Student: The target is the manganese transport regulator from Eubacteriales, and the design is a 94-residue minibinder.

Target sequence: MEKLTIAMQNYLETIYEIAVNNNDEHSGVRLSDIAAKLNVSKASVNNAISVLVNAGYVKSEKYQDVFLTENGIETAKLLTSRHEVIKKLFTDVLGVDDETANEDACAIEHVISREAIQKIKDFLDKHKN

Starting binder sequence: MSKIKIESEKDLEELIERVGKGFDEEEKERVKEVIRQLLERGVKVKLDVEEDEVVFTVNGYEVKMDAEDLLKMAETYKKTGNIEEVIEFFFPGQ

Where do they meet?

Tutor: At a target surface made of helical residues, including Ala7, Asn10, Tyr11, Ser44 and Asn47, and a loop carrying Asn39, Val40 and Ser41. All structures and outcomes here are computed predictions, untested by experiment.

Student: Is the binder with tyrosine in place of Asp69 and leucine in place of Phe90 a gain or a loss?

Tutor: A large predicted loss. In the starting binder, Asp69 rests against the target's Ser41 and Phe90 against its Val40. The mutant has no reliable placement, and neither substitution can be blamed alone.

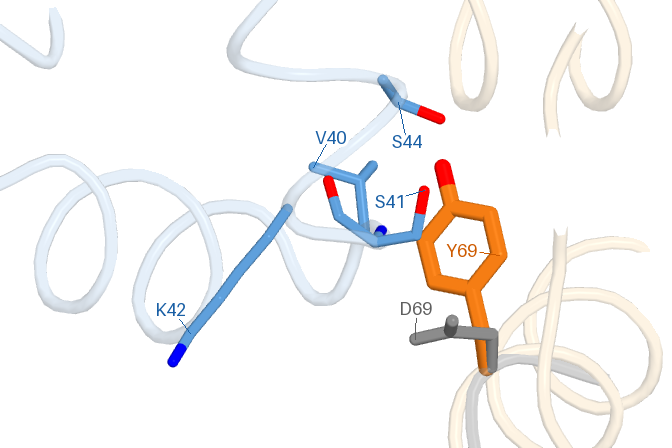
Tyrosine in place of Asp69, overlaid on the earlier pose near target Ser41, with the old side chain gray, the new one orange and target residues blue. Each close-up shows one of several predicted models, with close polar atoms joined by dashes; some don't hold up in repeat predictions, and the text doesn't count them.

Student: What would you anticipate from alanine in place of Glu62 and methionine in place of Phe90?

Tutor: A steep decline in predicted binding. Glu62 has no stable target contact, so I suspect flexible methionine poorly replaces a flat ring against the target's Val40. The pose is too uncertain to confirm that.

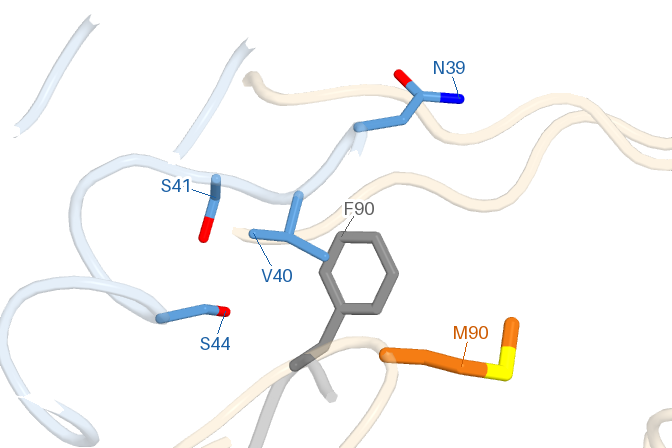
Methionine in place of Phe90, near target Val40 and Ser44.

Student: Is tyrosine in place of Lys72, with aspartate in place of Glu88, an upgrade?

Tutor: No, a major predicted downgrade. Lys72 lies along the target's Asn39 and Val40, hydrogen bonding to the latter's backbone, while Glu88 only grazes its Ala7 and Met8. A rigid ring may not follow lysine's path, but no dependable pose emerges.

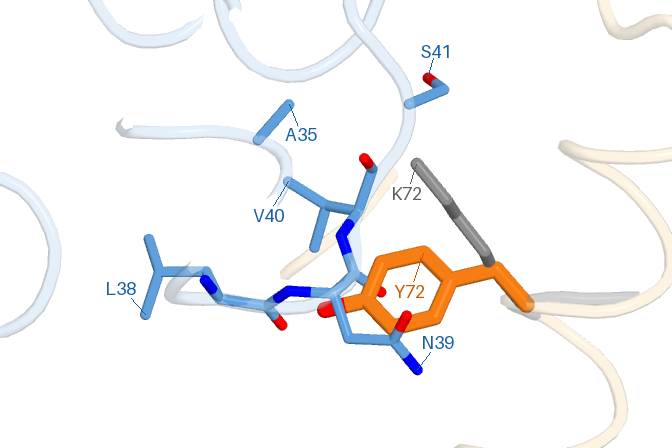
Tyrosine in place of Lys72, overlaid on the earlier pose near target Asn39 and Val40.

Student: Quick check on tyrosine in place of Phe89: gain, loss, or wash?

Tutor: A predicted gain, and this becomes the working design. The ring still meets the target's Ala7 and Asn10, and the backbone still bonds to its Tyr11, though packing on Tyr11 goes. A new hydrogen bond to Asn10, presumably through the added hydroxyl, likely explains the benefit.

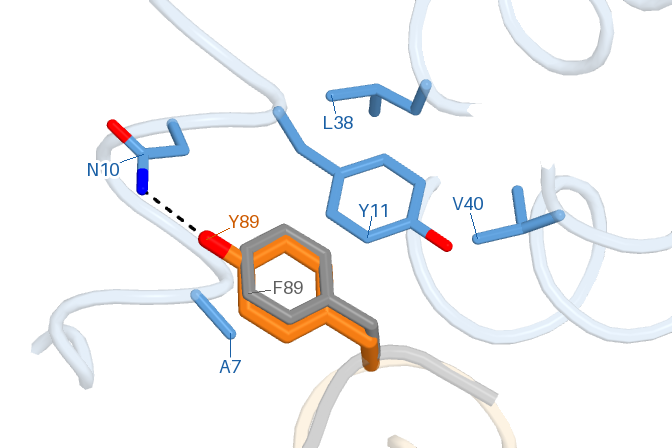
Tyrosine in place of Phe89, near target Ala7, Asn10 and Tyr11.

Student: In your view, is tyrosine in place of Glu85 a gain or a loss?

Tutor: Seemingly neither; the prediction is a wash, so Glu85 stays. Neither side chain holds a contact with the target. Elsewhere, binder Pro92 gains packing against target Ser44, while binder Glu75 loses its hydrogen bond to target Asn39.

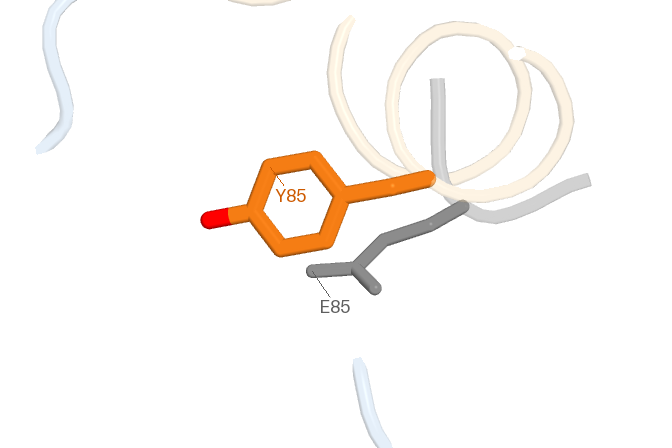
Tyrosine in place of Glu85, with no target residue close enough to draw.

Student: What would you expect from serine in place of both Glu88 and Pro92?

Tutor: A sharp predicted decline. Glu88 only brushes the target, but Pro92, in a binder loop, nestles against target Met8, Asn47 and Ala48. Losing proline's nonpolar ring and stiffness may be why the mutant finds no convincing pose.

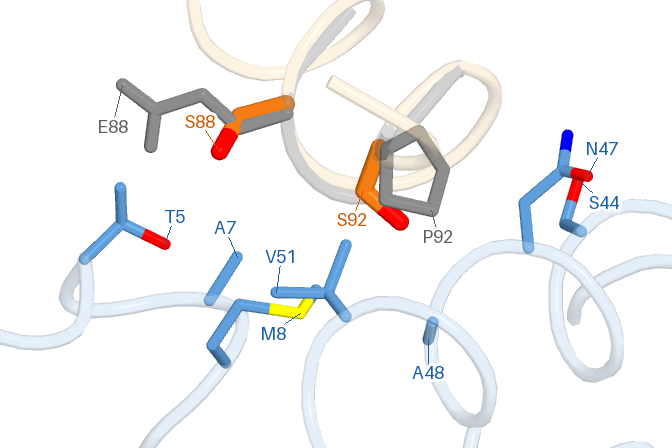
Serine in place of Pro92 and Glu88, near target Ala7, Met8, Asn47 and Ala48.

Student: Is glutamine in place of Val63, with histidine in place of Phe90, an upgrade?

Tutor: Yes, a predicted upgrade, and both join the working design. Valine hardly reaches the target from its strand, whereas the longer glutamine sits against target Ala43 and hydrogen bonds to Ser44 and Asn47. Histidine preserves the packing on target Val40 and the backbone bond to Ser44. Binder Pro92 also gains contact with that serine, and Glu75 loses its bond to target Asn39. Glutamine's amide looks like the source of the gain, but no mutant isolates it.

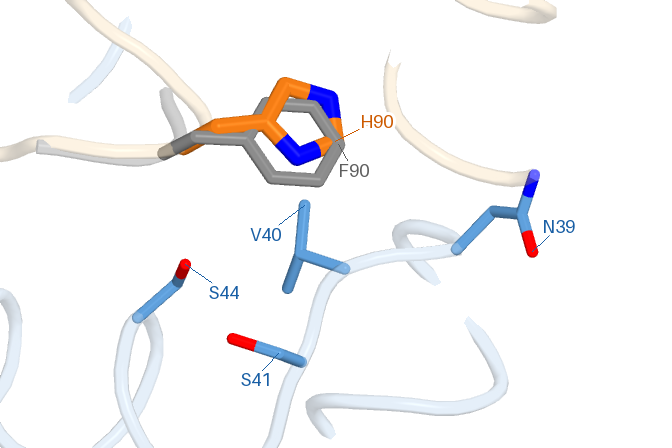
Histidine in place of Phe90, near target Val40 and Ser44.

Student: Aspartate in place of Gln63 and tryptophan in place of Tyr89: gain, loss, or wash?

Tutor: A modelled loss. The shorter aspartate keeps the bond to target Asn47 but gives up Ala43 and Ser44. Tryptophan adds packing against target Tyr11 and Leu38, yet lacks the bond to Asn10. The extra surface apparently does not repay the lost contacts.

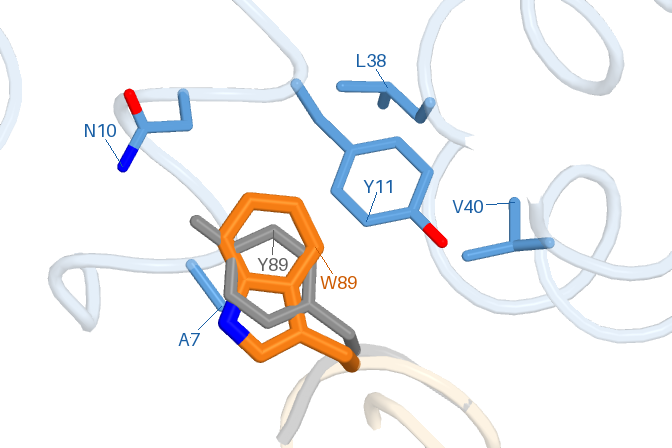
Tryptophan in place of Tyr89, near target Asn10, Tyr11 and Leu38.

Student: Would you call phenylalanine in place of Glu88, with tyrosine in place of His90, a gain or a loss?

Tutor: A heavy predicted loss. With no trustworthy pose, I can only suggest that tyrosine is too long for histidine's spot against target Val40. Phenylalanine, replacing a glutamate that skims the target, could also be responsible.

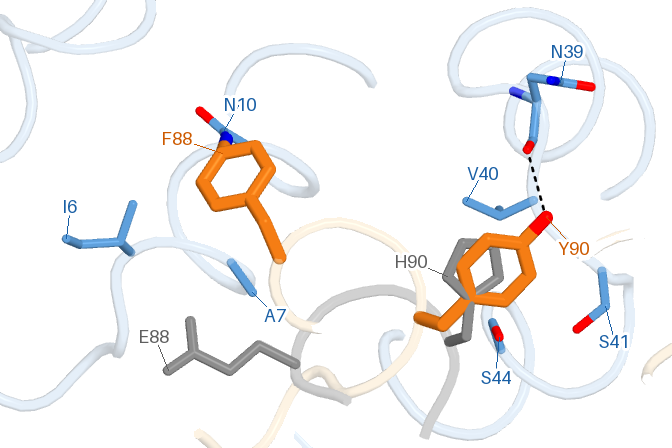
Tyrosine in place of His90 and phenylalanine in place of Glu88, near target Ala7, Val40 and Ser44.

Student: What do you anticipate for arginine in place of Tyr89 and tyrosine in place of His90?

Tutor: A severe decline in computed binding. The pair alters neighbours that hold the target's Asn10 and Val40, and the binder cannot be placed reliably. Tyr90 is shared with the previous mutant, which raises suspicion without settling it.

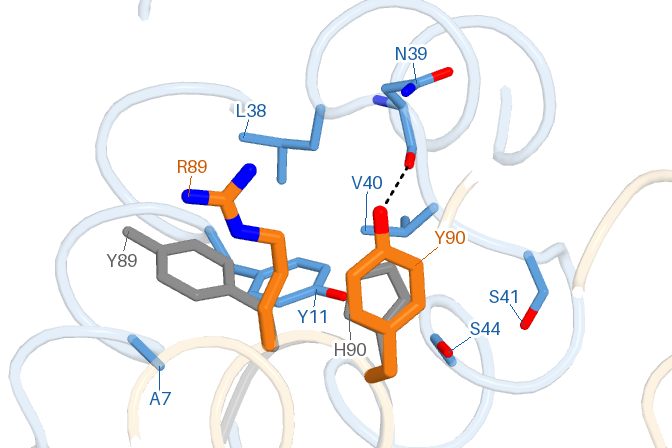
Arginine in place of Tyr89 and tyrosine in place of His90, near target Tyr11, Leu38 and Val40.

Student: Is glutamine in place of Tyr89 an upgrade?

Tutor: No, a large predicted downgrade. Glutamine retains the backbone bond to target Tyr11, bonds to the backbone of Leu38 and touches Val40. But it abandons the target's Ala7 and Asn10, suggesting that covering this patch matters more than the new contacts.

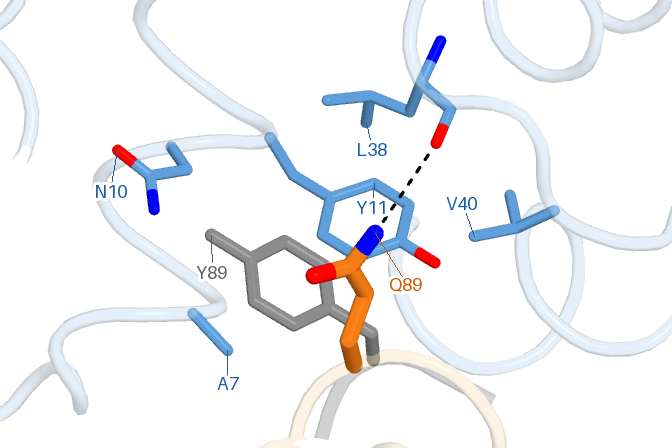
Glutamine in place of Tyr89, near target Ala7, Asn10, Leu38 and Val40.

Student: Quick check on asparagine in place of Tyr89 and methionine in place of His90: gain, loss, or wash?

Tutor: A big predicted loss. Both rings disappear, one from the target's Ala7 and Asn10, the other from its Val40. That plausibly strips away too much packing, though the new contacts are too uncertain to read.

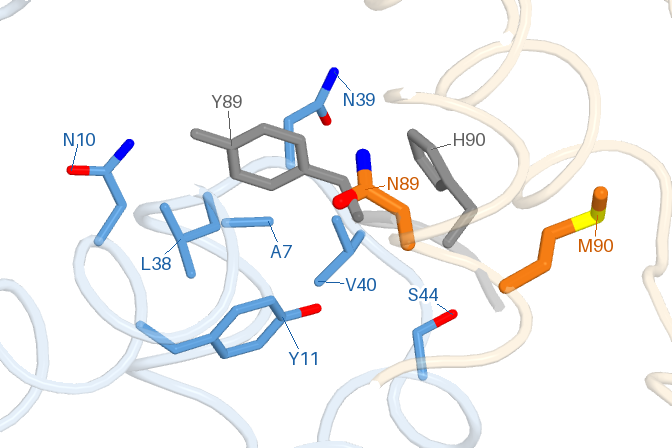
Asparagine in place of Tyr89 and methionine in place of His90, overlaid on the earlier pose near target Asn10 and Val40.

Student: Is histidine in place of Lys72, with glycine in place of Gln94, a gain or a loss?

Tutor: A loss, by the prediction. Histidine touches target Asn39 but loses both the packing and the hydrogen bond at Val40, perhaps for lack of reach. Glycine drops a faint contact with target Asn47. New contacts from binder Gln63 to target Ser41 and binder Glu88 to target Thr5 seem not to compensate.

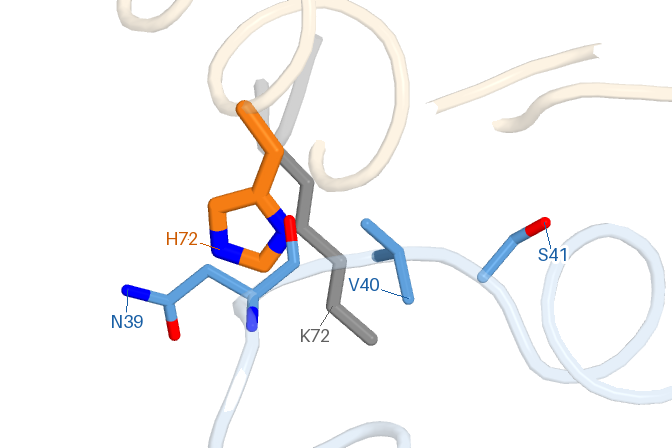
Histidine in place of Lys72, near target Asn39 and Val40.

Student: What would you expect from leucine in place of Lys21 and lysine in place of Tyr89?

Tutor: A steep predicted decline. Lys21 sits in a binder loop without lasting target contact, so removing tyrosine from the target's Ala7 and Asn10 is the likelier cause. There is no credible pose to check.

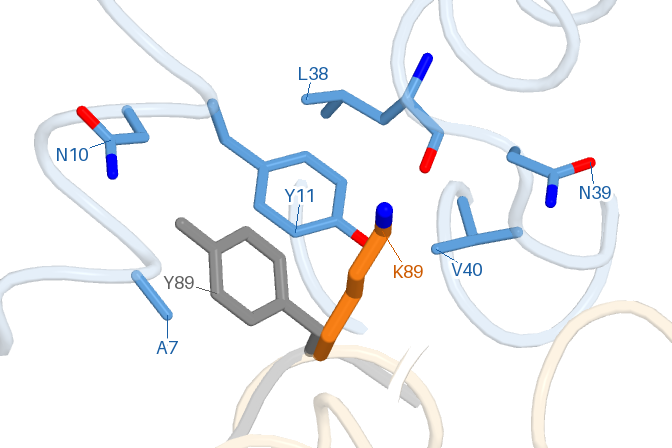
Lysine in place of Tyr89, overlaid on the earlier pose near target Ala7, Asn10 and Leu38.

Student: Is threonine in place of Lys72, with tyrosine in place of Gln94, an upgrade?

Tutor: No, a major modelled downgrade. Tyrosine gains packing and a hydrogen bond at target Asn47, but short threonine holds only target Asn39. Again, losing lysine's reach to Val40 in that loop seems costly.

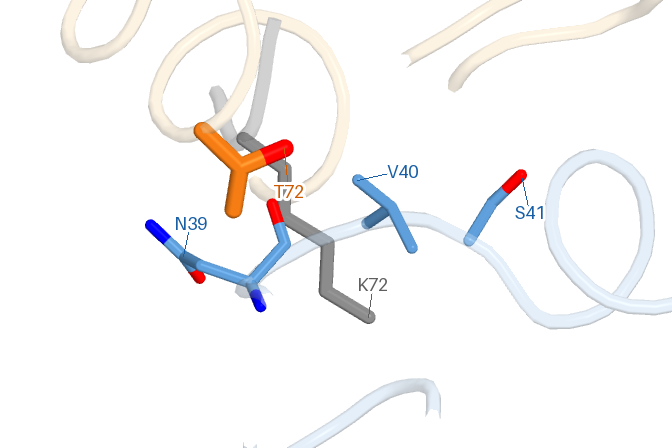
Threonine in place of Lys72, near target Asn39 and Val40.

Student: Leucine in place of Asp69: gain, loss, or wash?

Tutor: A large predicted loss. Leucine still touches target Ser41, but binder Lys72 loses its hold on target Val40, and binder Gln63 its bond to target Asn47. Binder Glu88 does gain target Thr5. The small, charged aspartate may suit this polar spot and help position its neighbours.

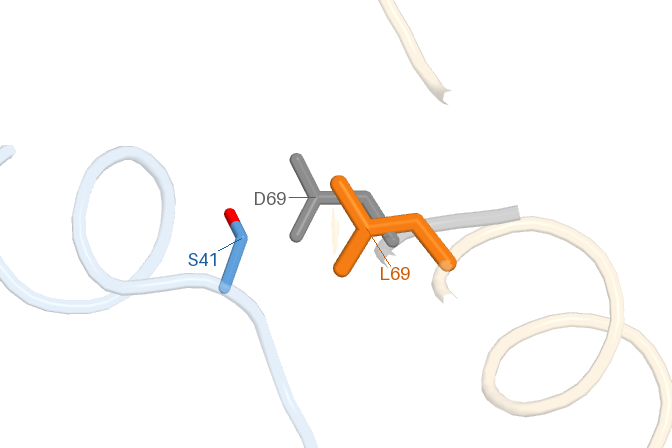
Leucine in place of Asp69, near target Ser41.

Student: Is tyrosine in place of Glu85, with lysine in place of Tyr89, a gain or a loss?

Tutor: A predicted gain, and both enter the working design. Lys89 keeps the backbone bond to target Tyr11, bonds to the backbone of Leu38 and lies against Val40. Where glutamate had no stable contact, Tyr85 covers target Ile6 and Ala7 and hydrogen bonds to Asn10. Binder Glu88 also settles against target Thr5.

Tyr85 alone is a wash, and Lys89 fares badly alongside Leu21. My inference is that they depend on each other: lysine vacates the patch, and the new tyrosine, one helical turn away, takes it over.

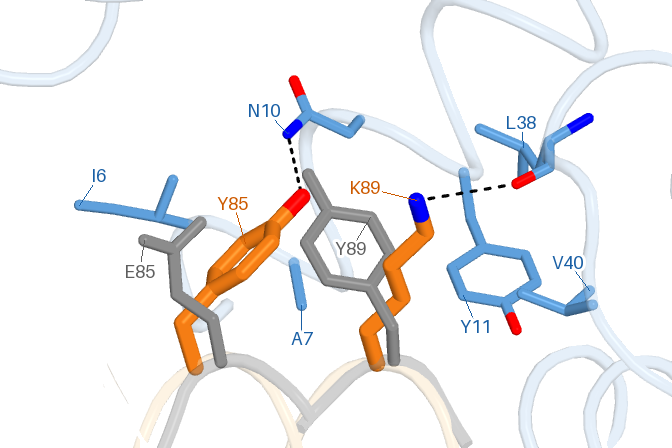
Lysine in place of Tyr89 and tyrosine in place of Glu85, near target Ile6, Ala7, Asn10, Leu38 and Val40.

Student: Which design is best overall?

Tutor: That last mutant, predicted to bind far better than the start. It carries Gln63, Tyr85, Lys89 and His90.

Final sequence: MSKIKIESEKDLEELIERVGKGFDEEEKERVKEVIRQLLERGVKVKLDVEEDEVVFTVNGYEQKMDAEDLLKMAETYKKTGNIEYVIEKHFPGQ

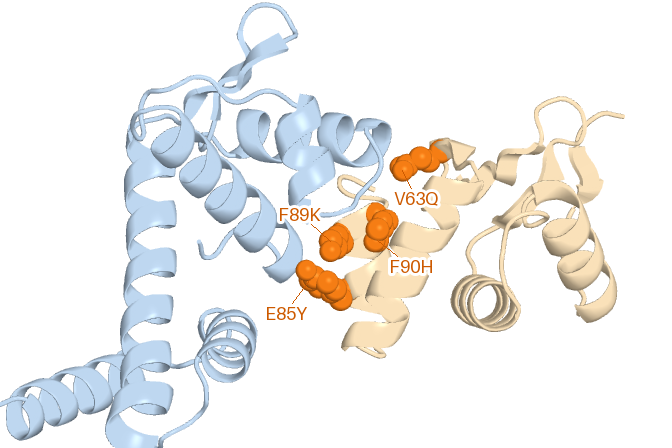
The final complex, with the target pale blue, the binder pale orange and side chains that differ from the start as orange spheres.

Student: So what does this target want from a binder?

Tutor: The predictions favor a tyrosine that covers target Ala7 and hydrogen bonds to Asn10. Binder position 89 can supply it, but the best arrangement puts it at 85, with Lys89 reaching target Leu38 and Val40. They also favor a long polar side chain, glutamine, at 63 for target Ser44 and Asn47, and a compact ring, histidine or phenylalanine, at 90 against target Val40.

Keeping the binder's small acidic Asp69, long Lys72 and rigid Pro92 is favored too. The predictions argue against leucine at 69 and against leaving the target's Asn10 patch bare. On evidence from paired substitutions only, they also discourage shorter or aromatic side chains at 72, serine at 92, and leucine, methionine or tyrosine at 90.